A surface rich in charged side chains poses a problem for a binder: its polar groups are well served by water, and any that become buried need new partners. The site in this case, on an F420-dependent enzyme from Streptomycetaceae, was of that kind, with arginines and acidic residues scattered among small side chains on helices and an adjoining proline-containing loop.

Target sequence: MRLPGRVDRPAFRVNRLPGPPATAPAPPAAYASPMADVRNPTPEYLAFWRERHVCTLTTLRPDGTPHVVPVGVTYDPEAGVARVITGKGTRKVANILAAGPEGARVAVCQMHKARWATLEGRAAIRTEPEAVADAVSRYAERYERTPRPNPERIVIEIALDRALGNA

The starting binder was a nanobody of 121 residues: QVQLQESGGGLVQAGGSLRLSCAASGRTAGIYAMGWYRQAPGKERELVATIGVSGITKYADSVRGRFTIARDNAKNTVYLQMNSLNPEDTAVYYCNAKRAGYGTRRTDDYWGQGTQVTVSS

Co-folded model of the target and the binder:
């Protein structure tokens, strides 16, 4: 029988967590299935991304702090990308441009009750009129509305390398 | 403001195949789905197949397994491969494009002029 009142708990054991590696570590799999190939999702995972859900986009500011805002997302497994349409003068776009030519590490997440899904990858900005028109059409398919005309509209195109979730 | 050009119709023997094409031009931004409807004489126009810009497909039960719809997003073109044709498939086939309304959930439909498909015994 263990003596009561023992509280020398682990205040000291977490203070020296290892720093992250120079490259991004593999994502944890504790409560999510190991990632399916982003180009070959299960039908259920893909169906969840086709339902109308507001998503979040996480980007990092230059000082490393997170910026999280609501966005619409479309997932294209054939091309291995996700797309976010937005205005070019926004903080999320500035954060991506600041990361340089290799692209910014970003994540998009959606949830509905206990179901959740996250797509991760490197984001770059597309401004070509054809790319913007295609992204608007994909948005209209998912969200059943065309966004207001916006001459400042651009596409955040995320080259995906991880898919997480319990959907 | 969206123009649809169909091609590929014609006369074919039962058991044969045809491939229909439909190219969209004009103001194509916001077109989220394209597809094919058909109308036989004395009947209402009915859905045959649709495909969304993301590749989501829907087929009428009467054509499932025999017809395949595909799209080329770069060309704003959809194709309907029709196999194992039978005389009941005889109809005028109309291309359709759906564009979501600005700021609303209203959908605008655009239609081609139609192409005749005739399947003989």
């Amino acid at each position: 029988m263990r003596l009561p009142g023992r509280v020398d708990r682990p205040a000291f054991r977490v203070n020296r967590l290892p720093g992250p590696p120079a490259t991004a570590p593999a994502p944890p799999a504790a409560y999510a299935s190991p990632m399916a190939d982003v180009r070959n999702p299960t039908p259920e995972y893909l169906a969840f991304w086709r339902e109308r859900h507001v998503c979040t986009l996480t980007t990092l500011r230059p000082d490393g702090t997170p910026h999280v805002v609501p966005v619409g997302v479309t997932y294209d497994p054939e091309a291995g990308v996700a797309r976010v349409i937005t205005g070019k003068g926004t903080r999320k776009v500035a954060n991506i441009l600041a990361a340089g030519p290799e692209g910014a590490r970003v994540a998009v997440c959606q949830m509905h009750k206990a179901r959740w899904a996250t797509l991760e990858g490197r984001a770059a900005i597309r401004t070509e009129p054809e790319a913007v028109a295609d992204a608007v059409s994909r948005y209209a398919e998912r969200y059943e509305r065309t966004p207001r005309p916006n001459p400042e509209r651009i596409v955040i195109e995320i080259a995906l390398d991880r898919a997480l979730g319990n959907a | 403001q969206v123009q649809l050009q169909e091609s590929g119709g014609g006369l074919v023997q039962a058991g044969g195949s045809l491939r229909l094409s439909c190219a969209a031009s004009g103001r194509t931004a916001g077109i989220y789905a394209m597809g094919w409807y058909r109308q036989a004489p004395g009947k209402e126009r009915e859905l045959v197949a649709t495909i969304g810009v993301s590749g989501i497909t829907k087929y009428a039960d009467s054509v499932r397994g025999r017809f395949t719809i595909a799209r080329d997003n770069a060309k704003n073109t959809v194709y309907l491969q029709m196999n194992s044709l039978n005389p009941e498939d005889t109809a005028v086939y109309y291309c359709n494009a759906k564009r979501a309304g600005y700021g609303t959930r209203r959908t605008d439909d655009y239609w081609g002029q139609g192409t005749q498909v005739t399947v003989s015994s």

Residues are numbered sequentially along each chain, without an antibody numbering scheme. Each step made one swap in the template, meaning the best design up to that point. All structures and outcomes came from computational prediction, and none was measured in an experiment.

## Step 1: Histidine at position 31

The predicted verdict on I31->H, in CDR1, was much worse binding. The binder's I31 had made a backbone hydrogen bond to S137 on a target helix, and with histidine there the nanobody could not be placed reliably. Since histidine offers the same backbone groups, the likely trouble was the shape or polarity of its ring. The starting design remained the template.

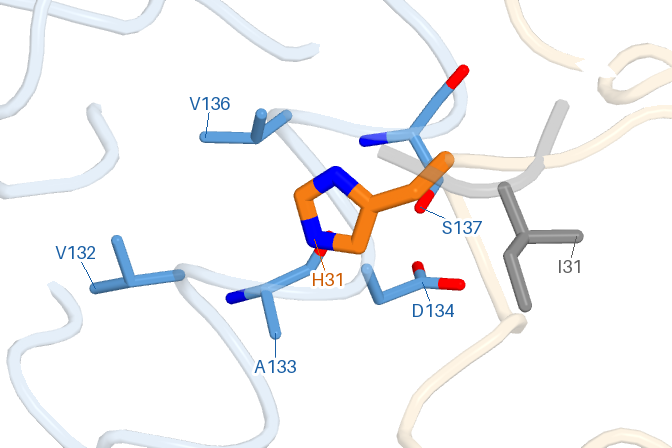
I31->H laid onto the earlier pose, with the old side chain in gray, the new one in orange and target residues, including A133, D134 and S137, in blue. These views use one predicted model apiece and draw its polar contacts as dashes; a bond that most other predictions lack is treated as absent in the text.

## Step 2: Alanine at position 101

G101->A, in CDR3, seemed to leave predicted affinity intact. Glycine had only grazed the target's T146, and alanine lay just as lightly against R145 and T146. The methyl group apparently fitted without contributing much, and the swap was not kept.

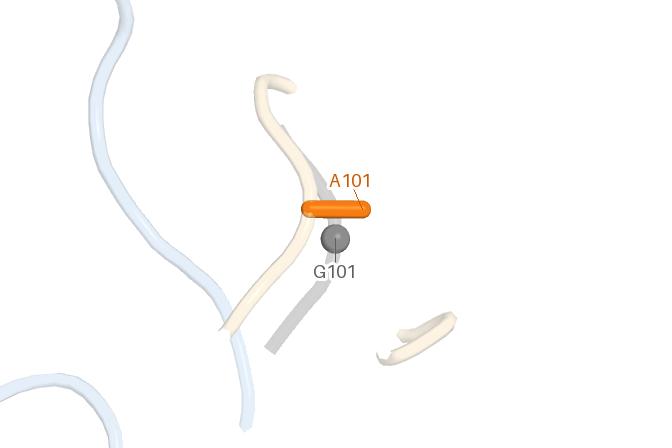
G101->A, with no target residue near enough to be drawn.

## Step 3: Alanine at position 106

Modelled with the target, the R106->A variant was seemingly a stronger binder, and it became the template. Neither residue at this CDR3 position kept up a contact with the target, but the binder's Y102 gained packing against target T146. Removing a long, positive side chain may have helped CDR3 settle beside a target loop that carried arginines of its own.

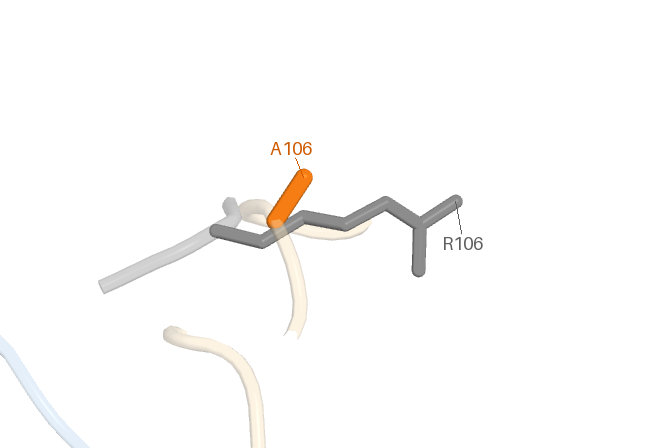
R106->A, with no target residue within drawing range.

## Step 4: Glutamine at position 53

Carrying V53->Q, the binder was severely impaired in predicted binding relative to the template. This CDR2 valine had rested against target S137, R138 and E141 and made a backbone hydrogen bond to E141. The glutamine variant had no dependable bound arrangement and was dropped. Even charged residues have hydrocarbon stems, which a compact nonpolar side chain probably covered better than a longer, polar one.

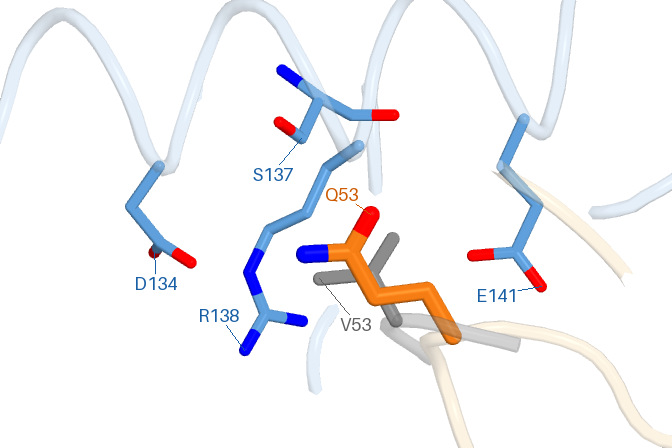
V53->Q beside target D134, S137, R138 and E141.

## Step 5: Proline at position 102

The swap Y102->P loosened the binder's computed hold and was not kept. The CDR3 tyrosine had lain against target T146, P147 and P149, whereas proline found no lasting contact. CDR1 suffered too: A29 lost its packing with target A133, and G30 and I31 lost their backbone hydrogen bonds to S137. Aromatic rings stack well on prolines, so losing that pairing, or constraining the CDR3 backbone, may have shifted the whole binder.

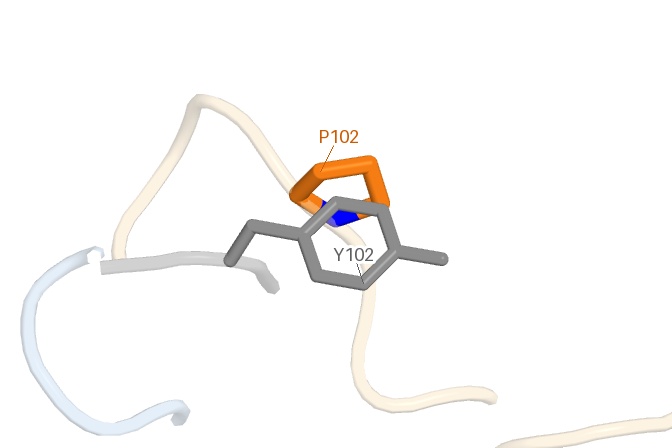
Y102->P, with the old binder laid onto the new pose and no target residue close enough to show.

## Step 6: Alanine at position 54

For S54->A, in CDR2, the modelled verdict was sharply worsened binding. Serine had held target E141 through both a backbone and a side-chain hydrogen bond; the alanine variant yielded no credible complex and was set aside. Alanine is serine without the hydroxyl, so the result pointed to the bond between hydroxyl and carboxylate as an anchor.

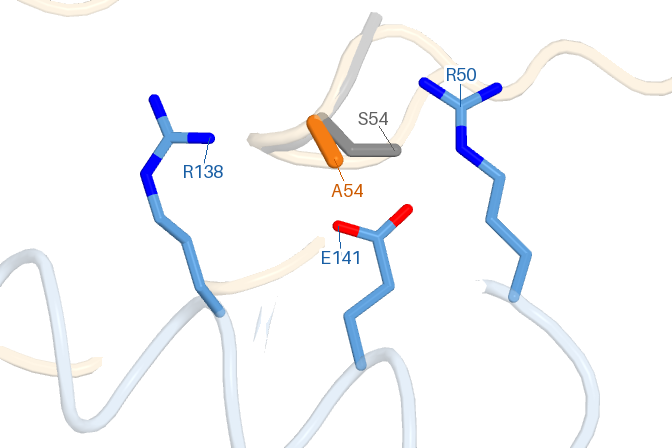
S54->A near target R50, R138 and E141.

## Step 7: Glutamate at position 101

G101->E appeared to diminish predicted affinity greatly, and the template stood. In that template, G101 shared a backbone-to-backbone hydrogen bond with target T146. Glutamate merely brushed T146, and CDR1 lost the contacts of A29 with target A133 and of G30 and I31 with S137. Alanine had been tolerated here, albeit in the starting design, so glutamate's length or charge was a likelier cause than the loss of glycine alone.

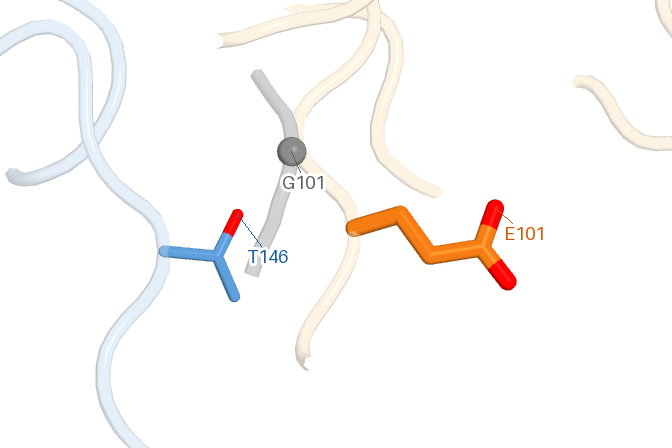
G101->E next to target T146.

## Step 8: Histidine at position 103

The G103->H variant, modelled in the complex, looked a weaker binder and was discarded. A faint contact with target R145 and T146 gave way to an equally faint one with P149. Elsewhere in CDR3, A100 stopped packing against target R145, while the binder's R105 came close to that same arginine. Histidine probably rearranged the loop, exchanging useful packing for repulsion between positive charges.

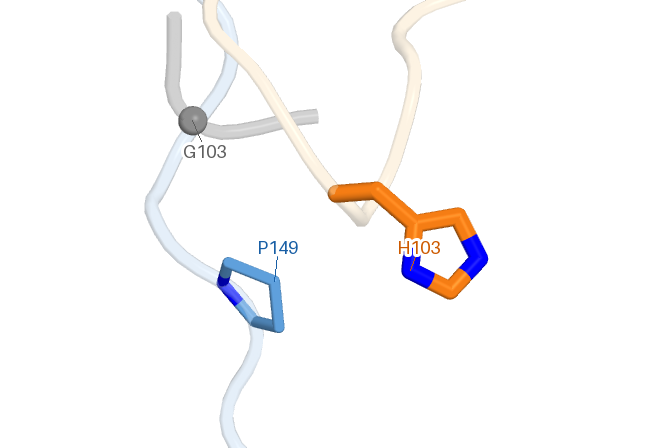
G103->H and target P149, with the old binder laid onto the new pose.

## Step 9: Proline at position 54

With S54->P, the binder was expected to bind far less well than the template, which was retained. Serine's two hydrogen bonds to target E141 were replaced by no trustworthy binding geometry at all. Proline lacks both a hydroxyl and a backbone NH, so the result fitted the idea that this carboxylate needed a donor.

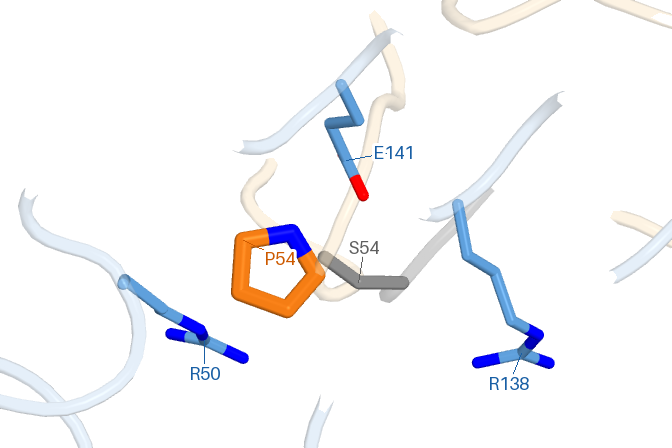
S54->P laid onto the earlier pose, near target R50, R138 and E141.

## Step 10: Glycine at position 29

The effect of A29->G on the predicted hold was a marked loosening, and alanine stayed. Its methyl group, in CDR1, had packed against target A133, while glycine only skimmed A133, V136 and S137. The swap probably cost a small hydrophobic contact and may also have made the loop more flexible.

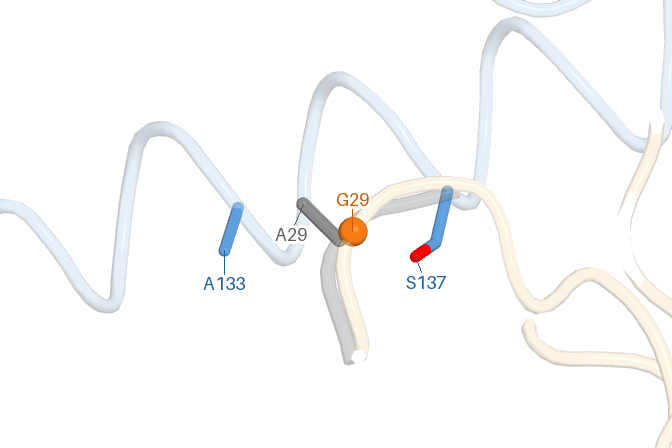
A29->G opposite target A133 and S137.

## Step 11: Tyrosine at position 27

The computed verdict on R27->Y, in CDR1, was improved binding. Arginine had made no persistent contact, and tyrosine just reached target P149. So light a touch hardly explained the gain, although shedding a positive charge near an arginine-rich site may have helped. The swap joined R106->A in the template.

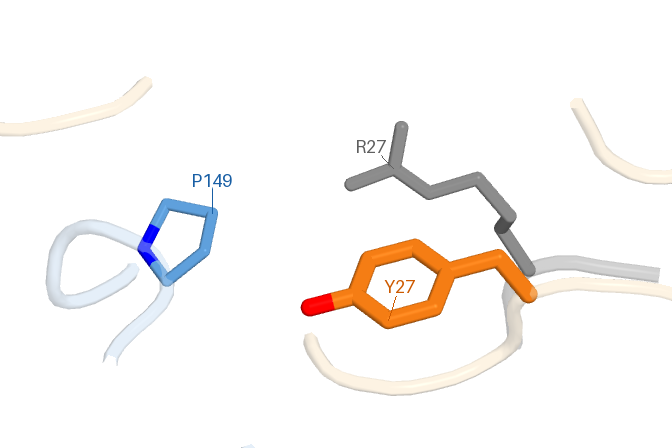
R27->Y with target P149.

## Step 12: Serine at position 104

T104->S seemed to leave modelled affinity about where it was. This CDR3 threonine had been in marginal contact with target E144 and R145, and serine had no regular partner. Threonine's extra methyl group apparently mattered little at the rim of the interface, and the template was left as it stood.

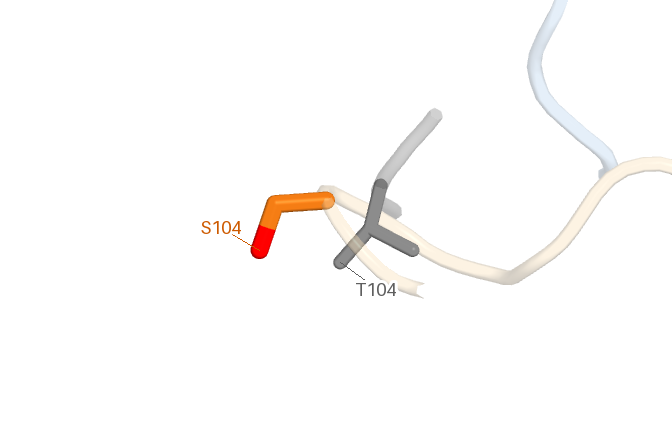
T104->S, with no target residue close enough to appear.

## Step 13: Tryptophan at position 29

In the model, the A29->W variant was seemingly a far weaker binder, and it was rejected. The template's A29 nestled against target A133 and V136, but with tryptophan no convincing placement emerged. The indole was presumably too large for the space. Together with the glycine result, this suggested a close fit around a methyl group.

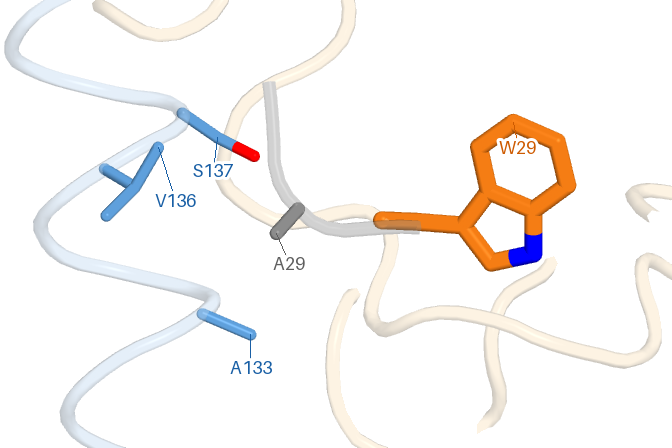
A29->W laid onto the earlier pose, against target A133, V136 and S137.

## Step 14: Phenylalanine at position 54

Bearing S54->F, the binder fell far below the template in predicted binding, so serine was kept. In place of the paired hydrogen bonds to target E141, there was again no reliable complex. Bulk may have added to the damage, but the simplest reading was that alanine, proline and phenylalanine all lacked the hydroxyl.

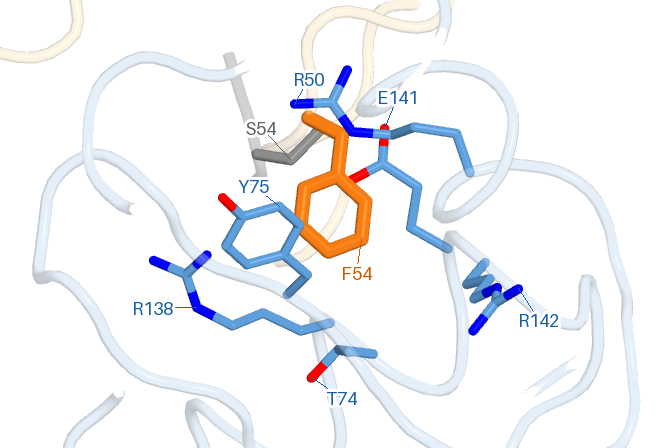
S54->F among target residues including R50, Y75, R138 and E141.

## Step 15: Serine at position 30

The change G30->S made the computed grip much looser and was not adopted. Glycine's backbone hydrogen bond to target S137 gave way to packing of serine against T146. Its CDR1 neighbours were affected as well: T28 lost its own backbone bond to S137, and A29 lost its packing with A133 and V136. The loop probably needed glycine's small size or unusual backbone angles to lie along the helix.

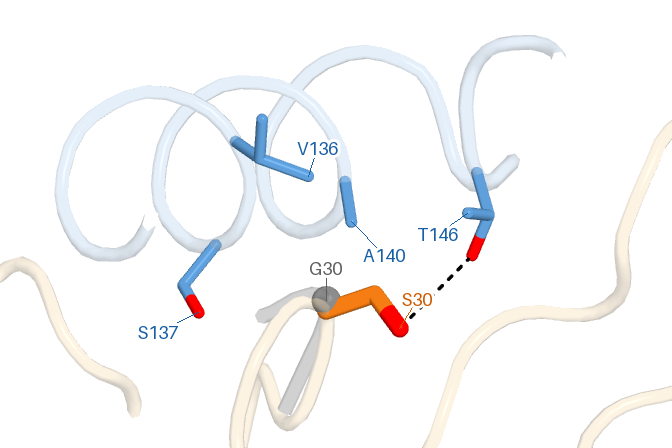
G30->S with target V136, S137, A140 and T146.

## Step 16: Arginine at position 33

For A33->R, at the end of CDR1, the predicted verdict was improved binding, and the swap entered the template. Neither alanine nor arginine made a sustained contact with the target, so the contacts did not explain the gain.

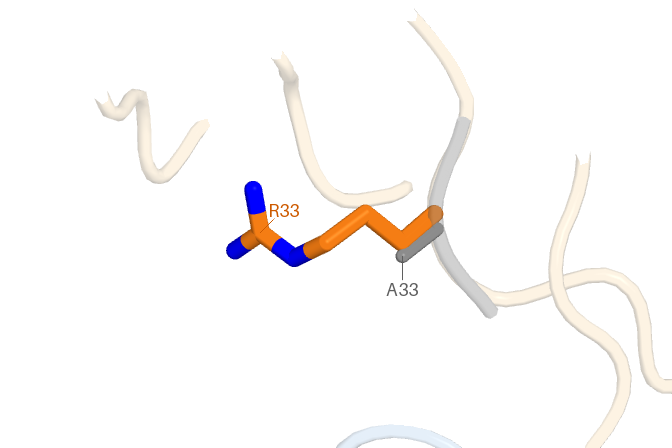
A33->R, with no target residue near enough for display.

## What the site asked of a binder

The best design overall carried R27->Y/A33->R/R106->A. Its interface was modelled with confidence, and it was predicted to bind far better than the starting nanobody.

Final sequence: QVQLQESGGGLVQAGGSLRLSCAASGYTAGIYRMGWYRQAPGKERELVATIGVSGITKYADSVRGRFTIARDNAKNTVYLQMNSLNPEDTAVYYCNAKRAGYGTRATDDYWGQGTQVTVSS

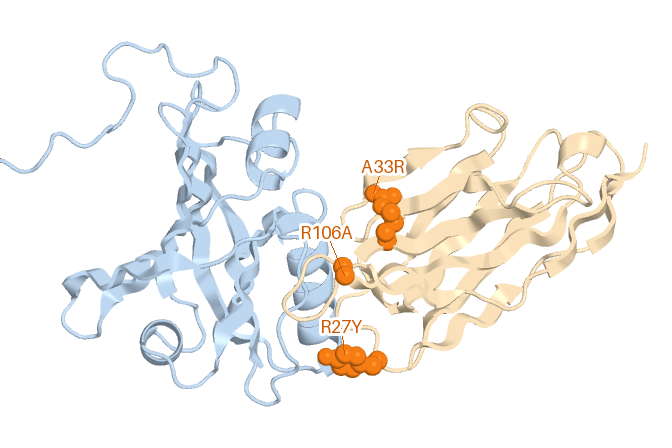
The whole final complex, with the target in pale blue, the binder in pale orange and the side chains of R27->Y/A33->R/R106->A as orange spheres.

The predictions favored a CDR1 that fitted closely against the target helix. Binder T28, G30 and I31 made backbone hydrogen bonds to target S137, A29 met A133 and V136, and Y32, which was never varied, covered A140 and E141. Alanine at 29, glycine at 30 and isoleucine at 31 were preferred to every alternative tried. In CDR2, the models favored a compact nonpolar side chain at 53 and a serine hydroxyl at 54 for target E141, while the untested I56 lay against R50.

Along the target loop, binder A100 packed against E144 and R145, A100 and G101 made backbone hydrogen bonds to T146, and the aromatic Y102 covered P147, R148 and P149. The predictions disfavored glutamate at 101, proline at 102 and histidine at 103, just as they disfavored bulk at 29 or loss of the hydroxyl at 54.

All three predicted gains arose at positions with little or no target contact. Two removed an arginine and one added an arginine, so no simple rule of charge followed. The models rewarded keeping the closely fitted core and varying the residues around it.